Student: The target is a response regulator receiver domain-containing protein from Paucidesulfovibrio, possibly just one domain of it.

Its sequence: MNRNEIMILIVDRNPHVREFLGREFRSRGFGICAAGSAEAMRCRLASSTRPDLVILDPDLPPYGEDALLGELCSAHPDLPLVLHGHGVGDYSCPGPGVIELVEKSGRTDALGAAVDRALWRASRRTDAL

The starting minibinder, 63 residues long: PSPREQARRAALQERRVELVAQMFTVMDQPQAIDEEEERERYGELERQLKALLEKVDAIDAQL

Modelled complex:
Amino acid sequence: MNRNEIMILIVDRNPHVREFLGREFRSRGFGICAAGSAEAMRCRLASSTRPDLVILDPDLPPYGEDALLGELCSAHPDLPLVLHGHGVGDYSCPGPGVIELVEKSGRTDALGAAVDRALWRASRRTDAL
Amino acid sequence: PSPREQARRAALQERRVELVAQMFTVMDQPQAIDEEEERERYGELERQLKALLEKVDAIDAQL
């Protein structure tokens, strides 16, 4: 799949993070949409044009990081996730879905590599029909 | 590209990493206590991010 056909949803409570990451990944050729709350994320995922990957900072209302992740994995098992936050190394995948864990840092190339890995891993799973 | 040019690019990339790390530190700052303080703190945060982003843009123009 070419990057210009790939839509990334950036989910982060901070509008400046959403704007910066949107800029970074648009410059890499991706389509970008964003959500600042769990409700906005749910609305976007329920739309007819859903994203191909989500970059999520799990520090997002409502609280309870496991509950949000469990919801996503249950409702959207084919949707690859990249968790991008502080201390995310403590997360574990609640199911067979694709999740990459990336610490927030100045290394946006590490985040880009994780996005590429997640997309590749997800494409291998969907080939099993 | 020469070894000197490769070293220049590596130094610019390391500065970029540092500036982006500072941007995330600024973005993690806690919320203001009241509405007036919130406006002032939000404005200062935006100025800091704008200045950092301009430095990132200058680096990107040199890469």

What is the site like?

Tutor: One target helix presents His16, Val17, Phe20, Arg23 and Glu24, with Arg13 and Asn14 in the loop before it. Alongside lie the target's His84, His86 and a loop from Lys104 to Arg107. The binder meets this mix of nonpolar and charged groups with two helices. All structures and binding effects here are computed estimates that no experiment has tested.

Student: With the starting design as the current lead, what does R16T+F24H in helix 1 do?

Tutor: Predicted binding is greatly reduced. In the lead, binder Arg16 forms a salt bridge with target Glu24, while binder Phe24 nestles among the target's Val17, Phe20, His84, Lys104 and Ser105. The mutant cannot be placed reliably. Threonine lacks the charge and histidine is more polar than phenylalanine, so either could be responsible.

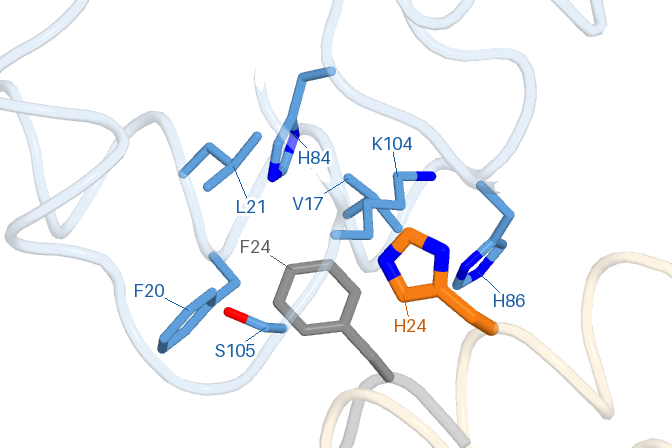
F24H laid onto the earlier pose, with the old side chain gray, the new one orange, and target residues including Val17, Phe20 and His84 blue. Here and below, any dashes link polar atoms that lie close in one sampled model; the description keeps to bonds found in a majority of the models.

Student: And A21Q+F24S, on the same helix?

Tutor: Computed binding goes down sharply, again without a trustworthy pose. Binder Ala21 only grazes target Gly106, so the likelier cause is that small, polar serine cannot fill the space of the Phe24 ring, though the glutamine may contribute.

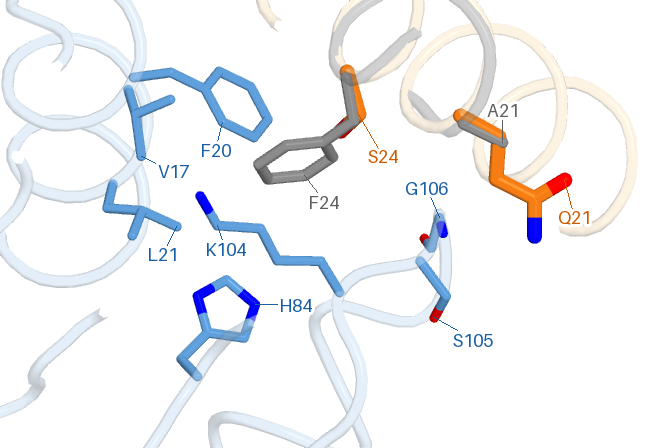
A21Q+F24S laid onto the earlier pose, near target Val17, Phe20, His84 and Gly106.

Student: What about R16Q+D28E?

Tutor: That pair is predicted to be very harmful. Binder Asp28 hydrogen-bonds to target His86 in the lead, and the longer glutamate may fit poorly there, while glutamine cannot keep the salt bridge to target Glu24. The mutant's placement is too uncertain to show new contacts.

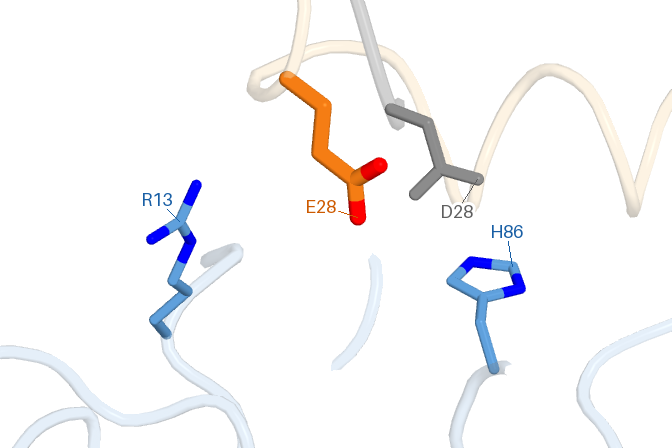
D28E with target Arg13 and His86.

Student: How does L53F in helix 2 fare?

Tutor: Predicted binding is essentially unchanged. Binder Leu53 rests against target Phe20 and Arg23, and phenylalanine keeps both while reaching target Glu19. Elsewhere, binder Tyr42 leaves target His16. There seems to be room for a ring but no net reward, so the starting design remains the current lead.

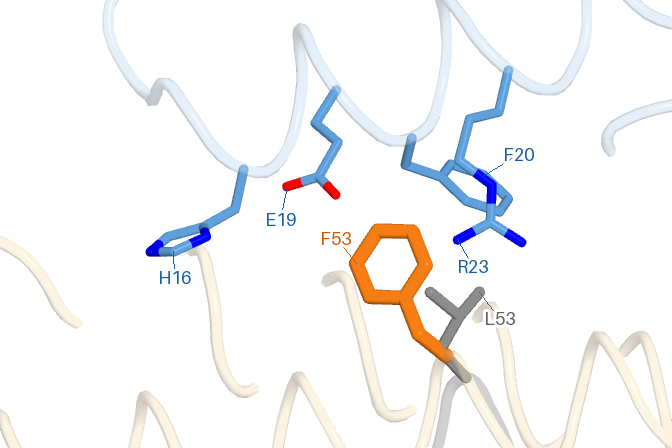
L53F with target Glu19, Phe20 and Arg23.

Student: What happens with M27S+G43A, one mutation in each helix?

Tutor: Predicted binding is improved, and this becomes the current lead. Binder Met27 lies against target His16 and Val17 and makes a backbone hydrogen bond to Asn14, whereas serine simply touches Asn14. New backbone hydrogen bonds link binder Phe24 to target His86 and binder Gln29 to target Arg13, although binder Asp28 loses its bond to His86. Position 43 has no steady target contact, but alanine may stabilize the helix better than glycine. Neither mutation can take the credit alone.

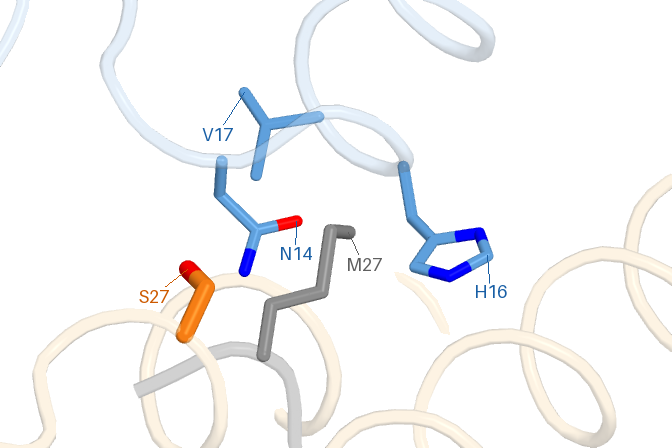
M27S with target Asn14, His16 and Val17.

Student: From there, what does M23V+S27H do?

Tutor: Computed binding goes down a long way. Binder Met23 leans on target Phe20, but the shorter valine only brushes target Val17. Binder His27 still meets target Asn14, yet its neighbors Asp28 and Gln29 lose their contacts with target His86 and Arg13. Lost nonpolar packing, an awkward ring at 27, or both could explain it.

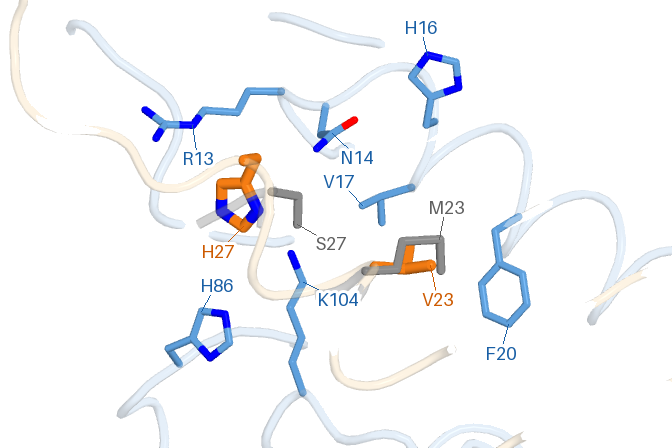
M23V+S27H with target Asn14, His16, Val17 and Phe20.

Student: And L49Q+K50S in helix 2?

Tutor: Predicted binding is reduced. Binder Leu49 and Lys50 both lie against target His16. Glutamine stays there and adds a hydrogen bond to target Asn14, but serine hardly reaches His16, and binder Gln29 loses its bond to target Arg13. The new hydrogen bond apparently does not repay those losses.

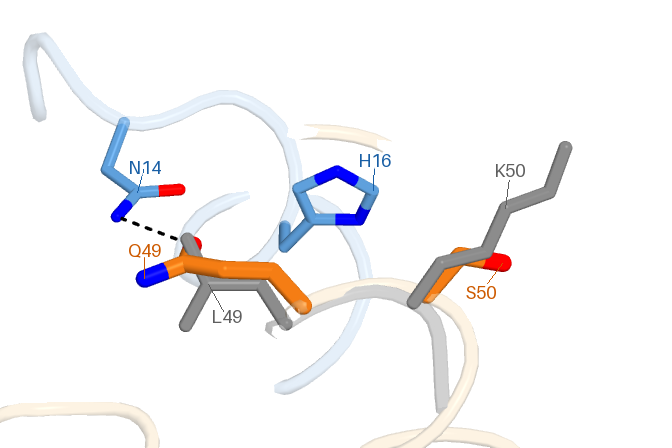
L49Q+K50S with target Asn14 and His16.

Student: What does V20A do by itself?

Tutor: It is predicted to be harmful. Binder Val20 sits against target Phe20 and Gly106, and alanine reaches the same partners. With two fewer carbons, it probably fills the space between them less completely.

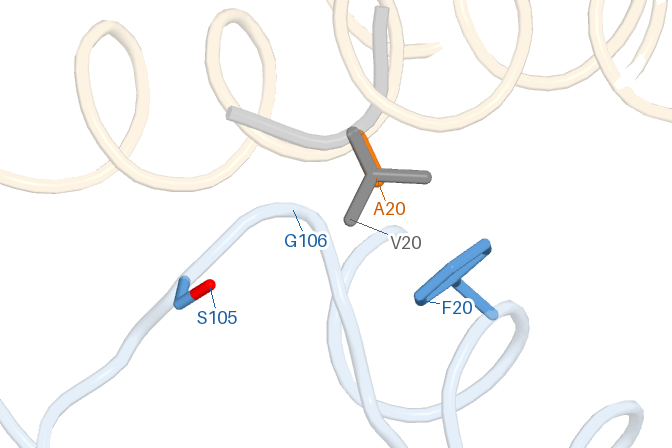
V20A with target Phe20, Ser105 and Gly106.

Student: How about two histidines, R16H+K50H?

Tutor: Predicted binding is much reduced. Binder Arg16 gives up its salt bridge to target Glu24, binder Lys50 its contact with target His16, and neither histidine finds a steady partner. Histidine is shorter and mostly neutral, so it probably substitutes poorly. A new salt bridge from binder Glu46 to target Arg23 does not rescue the mutant.

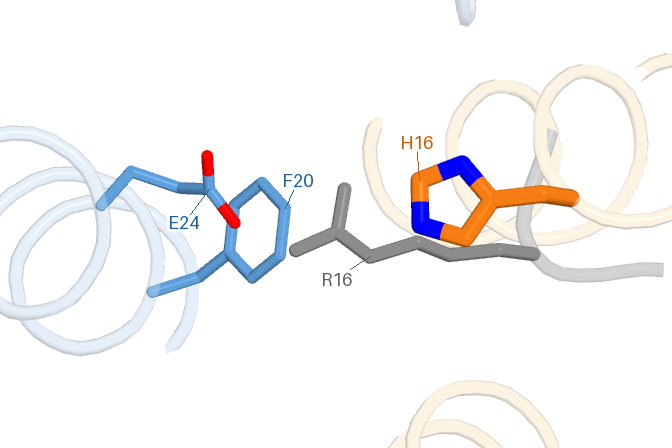
R16H with target Phe20 and Glu24.

Student: And R16Q+F24L?

Tutor: Computed binding goes down steeply, and no dependable pose emerges. Leucine is hydrophobic but may not match the flat ring's fit beside target Val17, Phe20 and His84. Glutamine also removes the charge facing target Glu24, so the two effects cannot be separated.

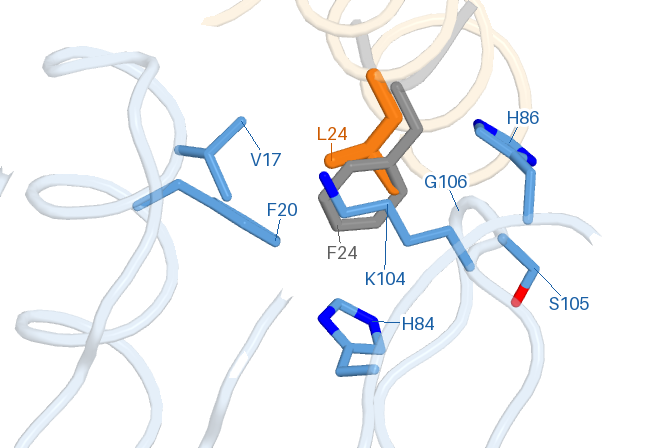
F24L with target Val17, Phe20, His84 and Lys104.

Student: What comes of Q29R+E46A?

Tutor: The pair is predicted to be harmless, with no gain, so it is not kept. Binder Arg29 rests against target Arg13 where glutamine makes a backbone hydrogen bond, and binder Ala46 retains little of glutamate's contact with target His16. Neither original interaction appears essential.

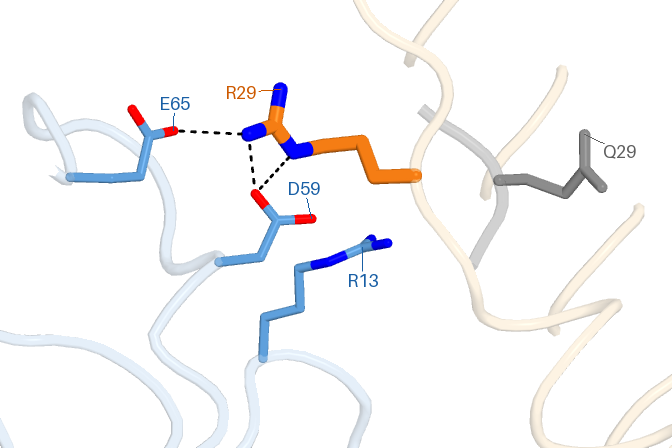
Q29R with target Arg13, Asp59 and Glu65.

Student: What about P30M in helix 1?

Tutor: Predicted binding is greatly improved, making this the current lead. The contacts do not explain it: binder Pro30 skims target Arg13, methionine skims target Asn14, and the backbone hydrogen bonds to target His86 and Arg13 disappear. Proline restricts the backbone and lacks an amide hydrogen, so replacing it may let this part of the helix settle better.

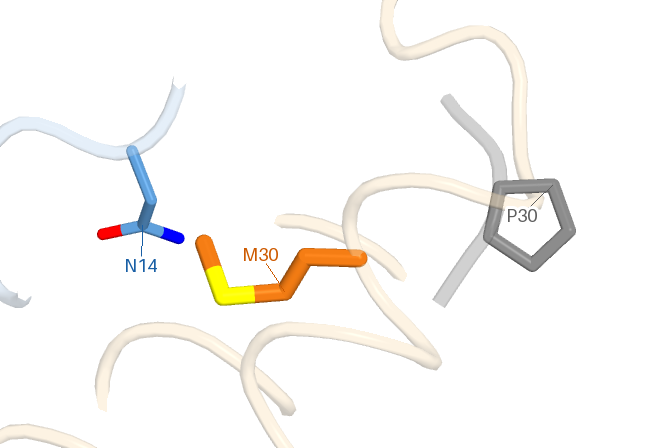
P30M near target Asn14, with the old binder laid onto the new pose.

Student: How does S27L+D57F compare with that?

Tutor: It is predicted to be strongly harmful. Binder Asp57 forms a salt bridge with target Arg23, which phenylalanine can only lie against. Leucine at 27 reaches target His16, unlike serine, but binder Glu46 loses that histidine and binder Phe24 loses target His84. Both the missing charge pair and the shifted packing are plausible causes.

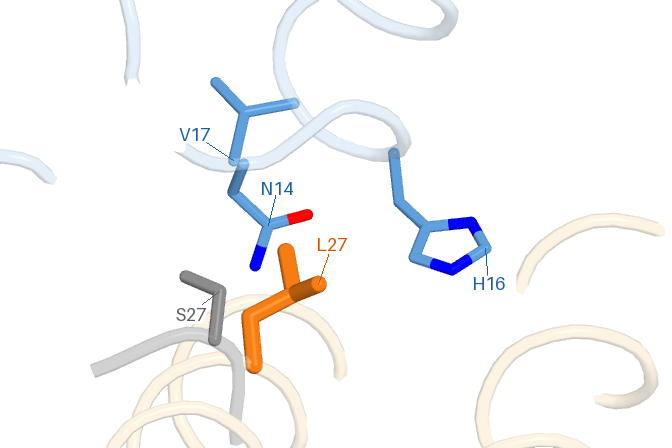
S27L with target Asn14, His16 and Val17.

Student: And S27M+E38Y, which restores the original methionine and changes a loop residue?

Tutor: Computed binding goes up, and both mutations join the current lead. Where serine makes only glancing contact, binder Met27 covers target His16 and Val17 and regains its backbone hydrogen bond to Asn14. Binder Asp28 bonds to target His86 again, and binder Met30 now meets target His16 as Glu46 and Lys50 of the binder leave it. Position 38 has no steady target contact either way, though tyrosine could act indirectly.

Swapping methionine out and swapping it back thus both accompany predicted gains. Its value may depend on having Met30 nearby, or the partner mutations may be responsible.

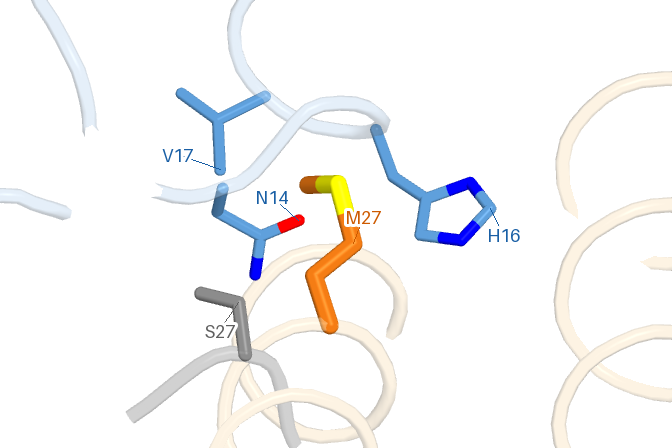
S27M with target Asn14, His16 and Val17.

Student: What does E14D+L53V do?

Tutor: Predicted binding is about the same, so the current lead stays. Both side chains get shorter: binder Asp14 lacks glutamate's salt bridge to target Arg107, and binder Val53 loses target Phe20 and scarcely reaches Arg23. These contacts seem dispensable.

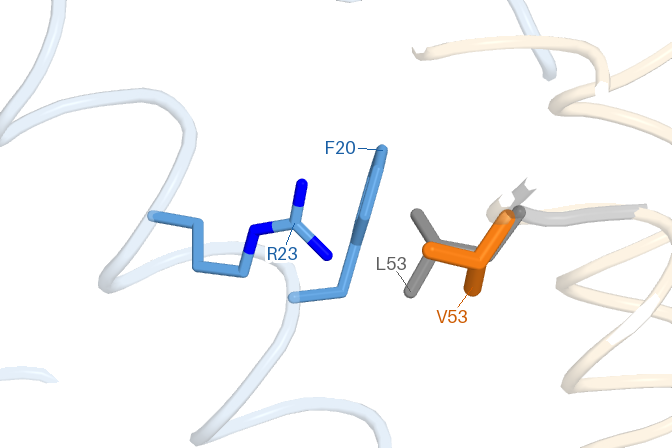
L53V with target Phe20 and Arg23.

Student: And V17T+E35R?

Tutor: Computed binding holds roughly level, and neither mutation is kept. Threonine resembles binder Val17 in shape and sits against the same target residues, Gly106 and Arg107. Binder loop position 35 has no lasting contact before or after. The salt bridge from binder Glu14 is again lost at no evident cost.

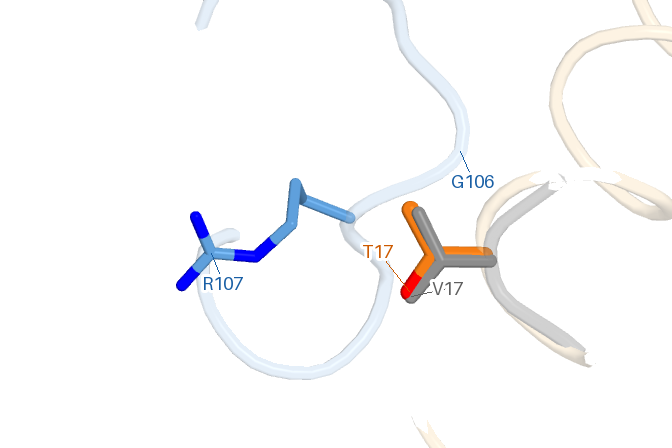
V17T with target Gly106 and Arg107.

Student: What about V17I+D57R?

Tutor: Predicted binding is effectively unchanged, leaving the current lead in place. Isoleucine keeps the contacts with target Gly106 and Arg107, while binder Arg57 puts a positive charge beside target Arg23 in place of a salt bridge. That tolerance suggests that losing this bridge does not by itself explain S27L+D57F.

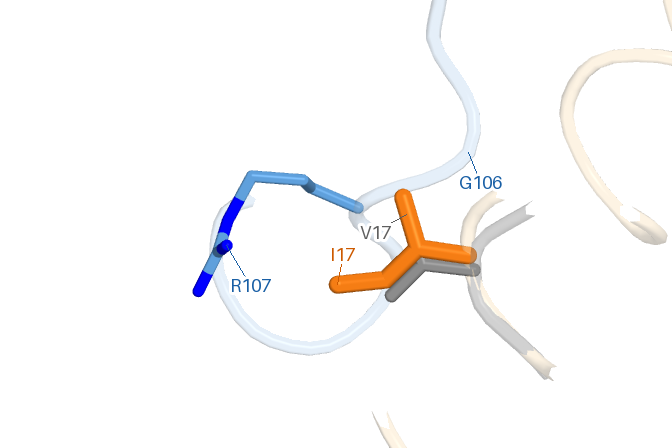
V17I with target Gly106 and Arg107.

Student: Which design comes out best overall?

Tutor: The one carrying P30M+E38Y+G43A, with predicted binding greatly improved over the start.

Its sequence: PSPREQARRAALQERRVELVAQMFTVMDQMQAIDEEEYRERYAELERQLKALLEKVDAIDAQL

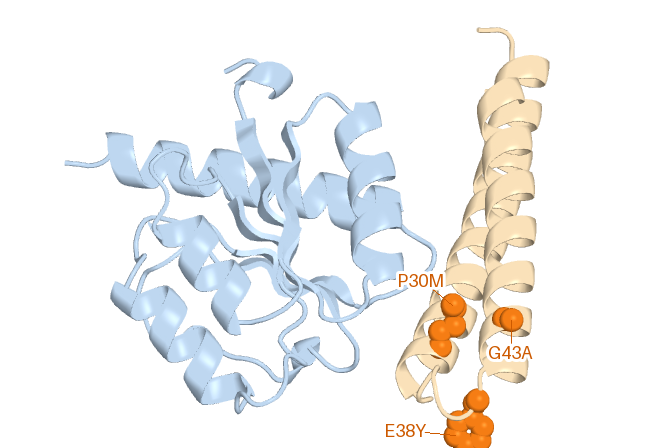
The final complex, with the target pale blue, the binder pale orange, and side chains that differ from the start as orange spheres.

Student: So what does this target want from a binder?

Tutor: The predictions favor a nonpolar face on binder helix 1: aromatic Phe24 among target Val17, Phe20 and His84, with binder Val20 and Met23 against target Phe20. They also favor positively charged binder Arg16 opposite target Glu24. Every mutant altering one of these four binder positions has reduced predicted binding, though only Val20 is changed alone.

Near target Asn14 and His16, they favor methionine over proline at binder position 30, the only gain traceable to a single mutation. Binder position 27 suits methionine or serine, depending on context. The best design also keeps binder Asp28 bonded to target His86 and binder Leu49 against target His16.

Binder positions 14, 17, 29, 35, 46 and 53 appear tolerant of the substitutions tried, and 57 accepts a charge reversal. The predictions argue against shrinking binder Val20 and, less certainly because the mutations come in pairs, against replacing Phe24, neutralizing Arg16, shortening Met23, or putting histidine or leucine at 27.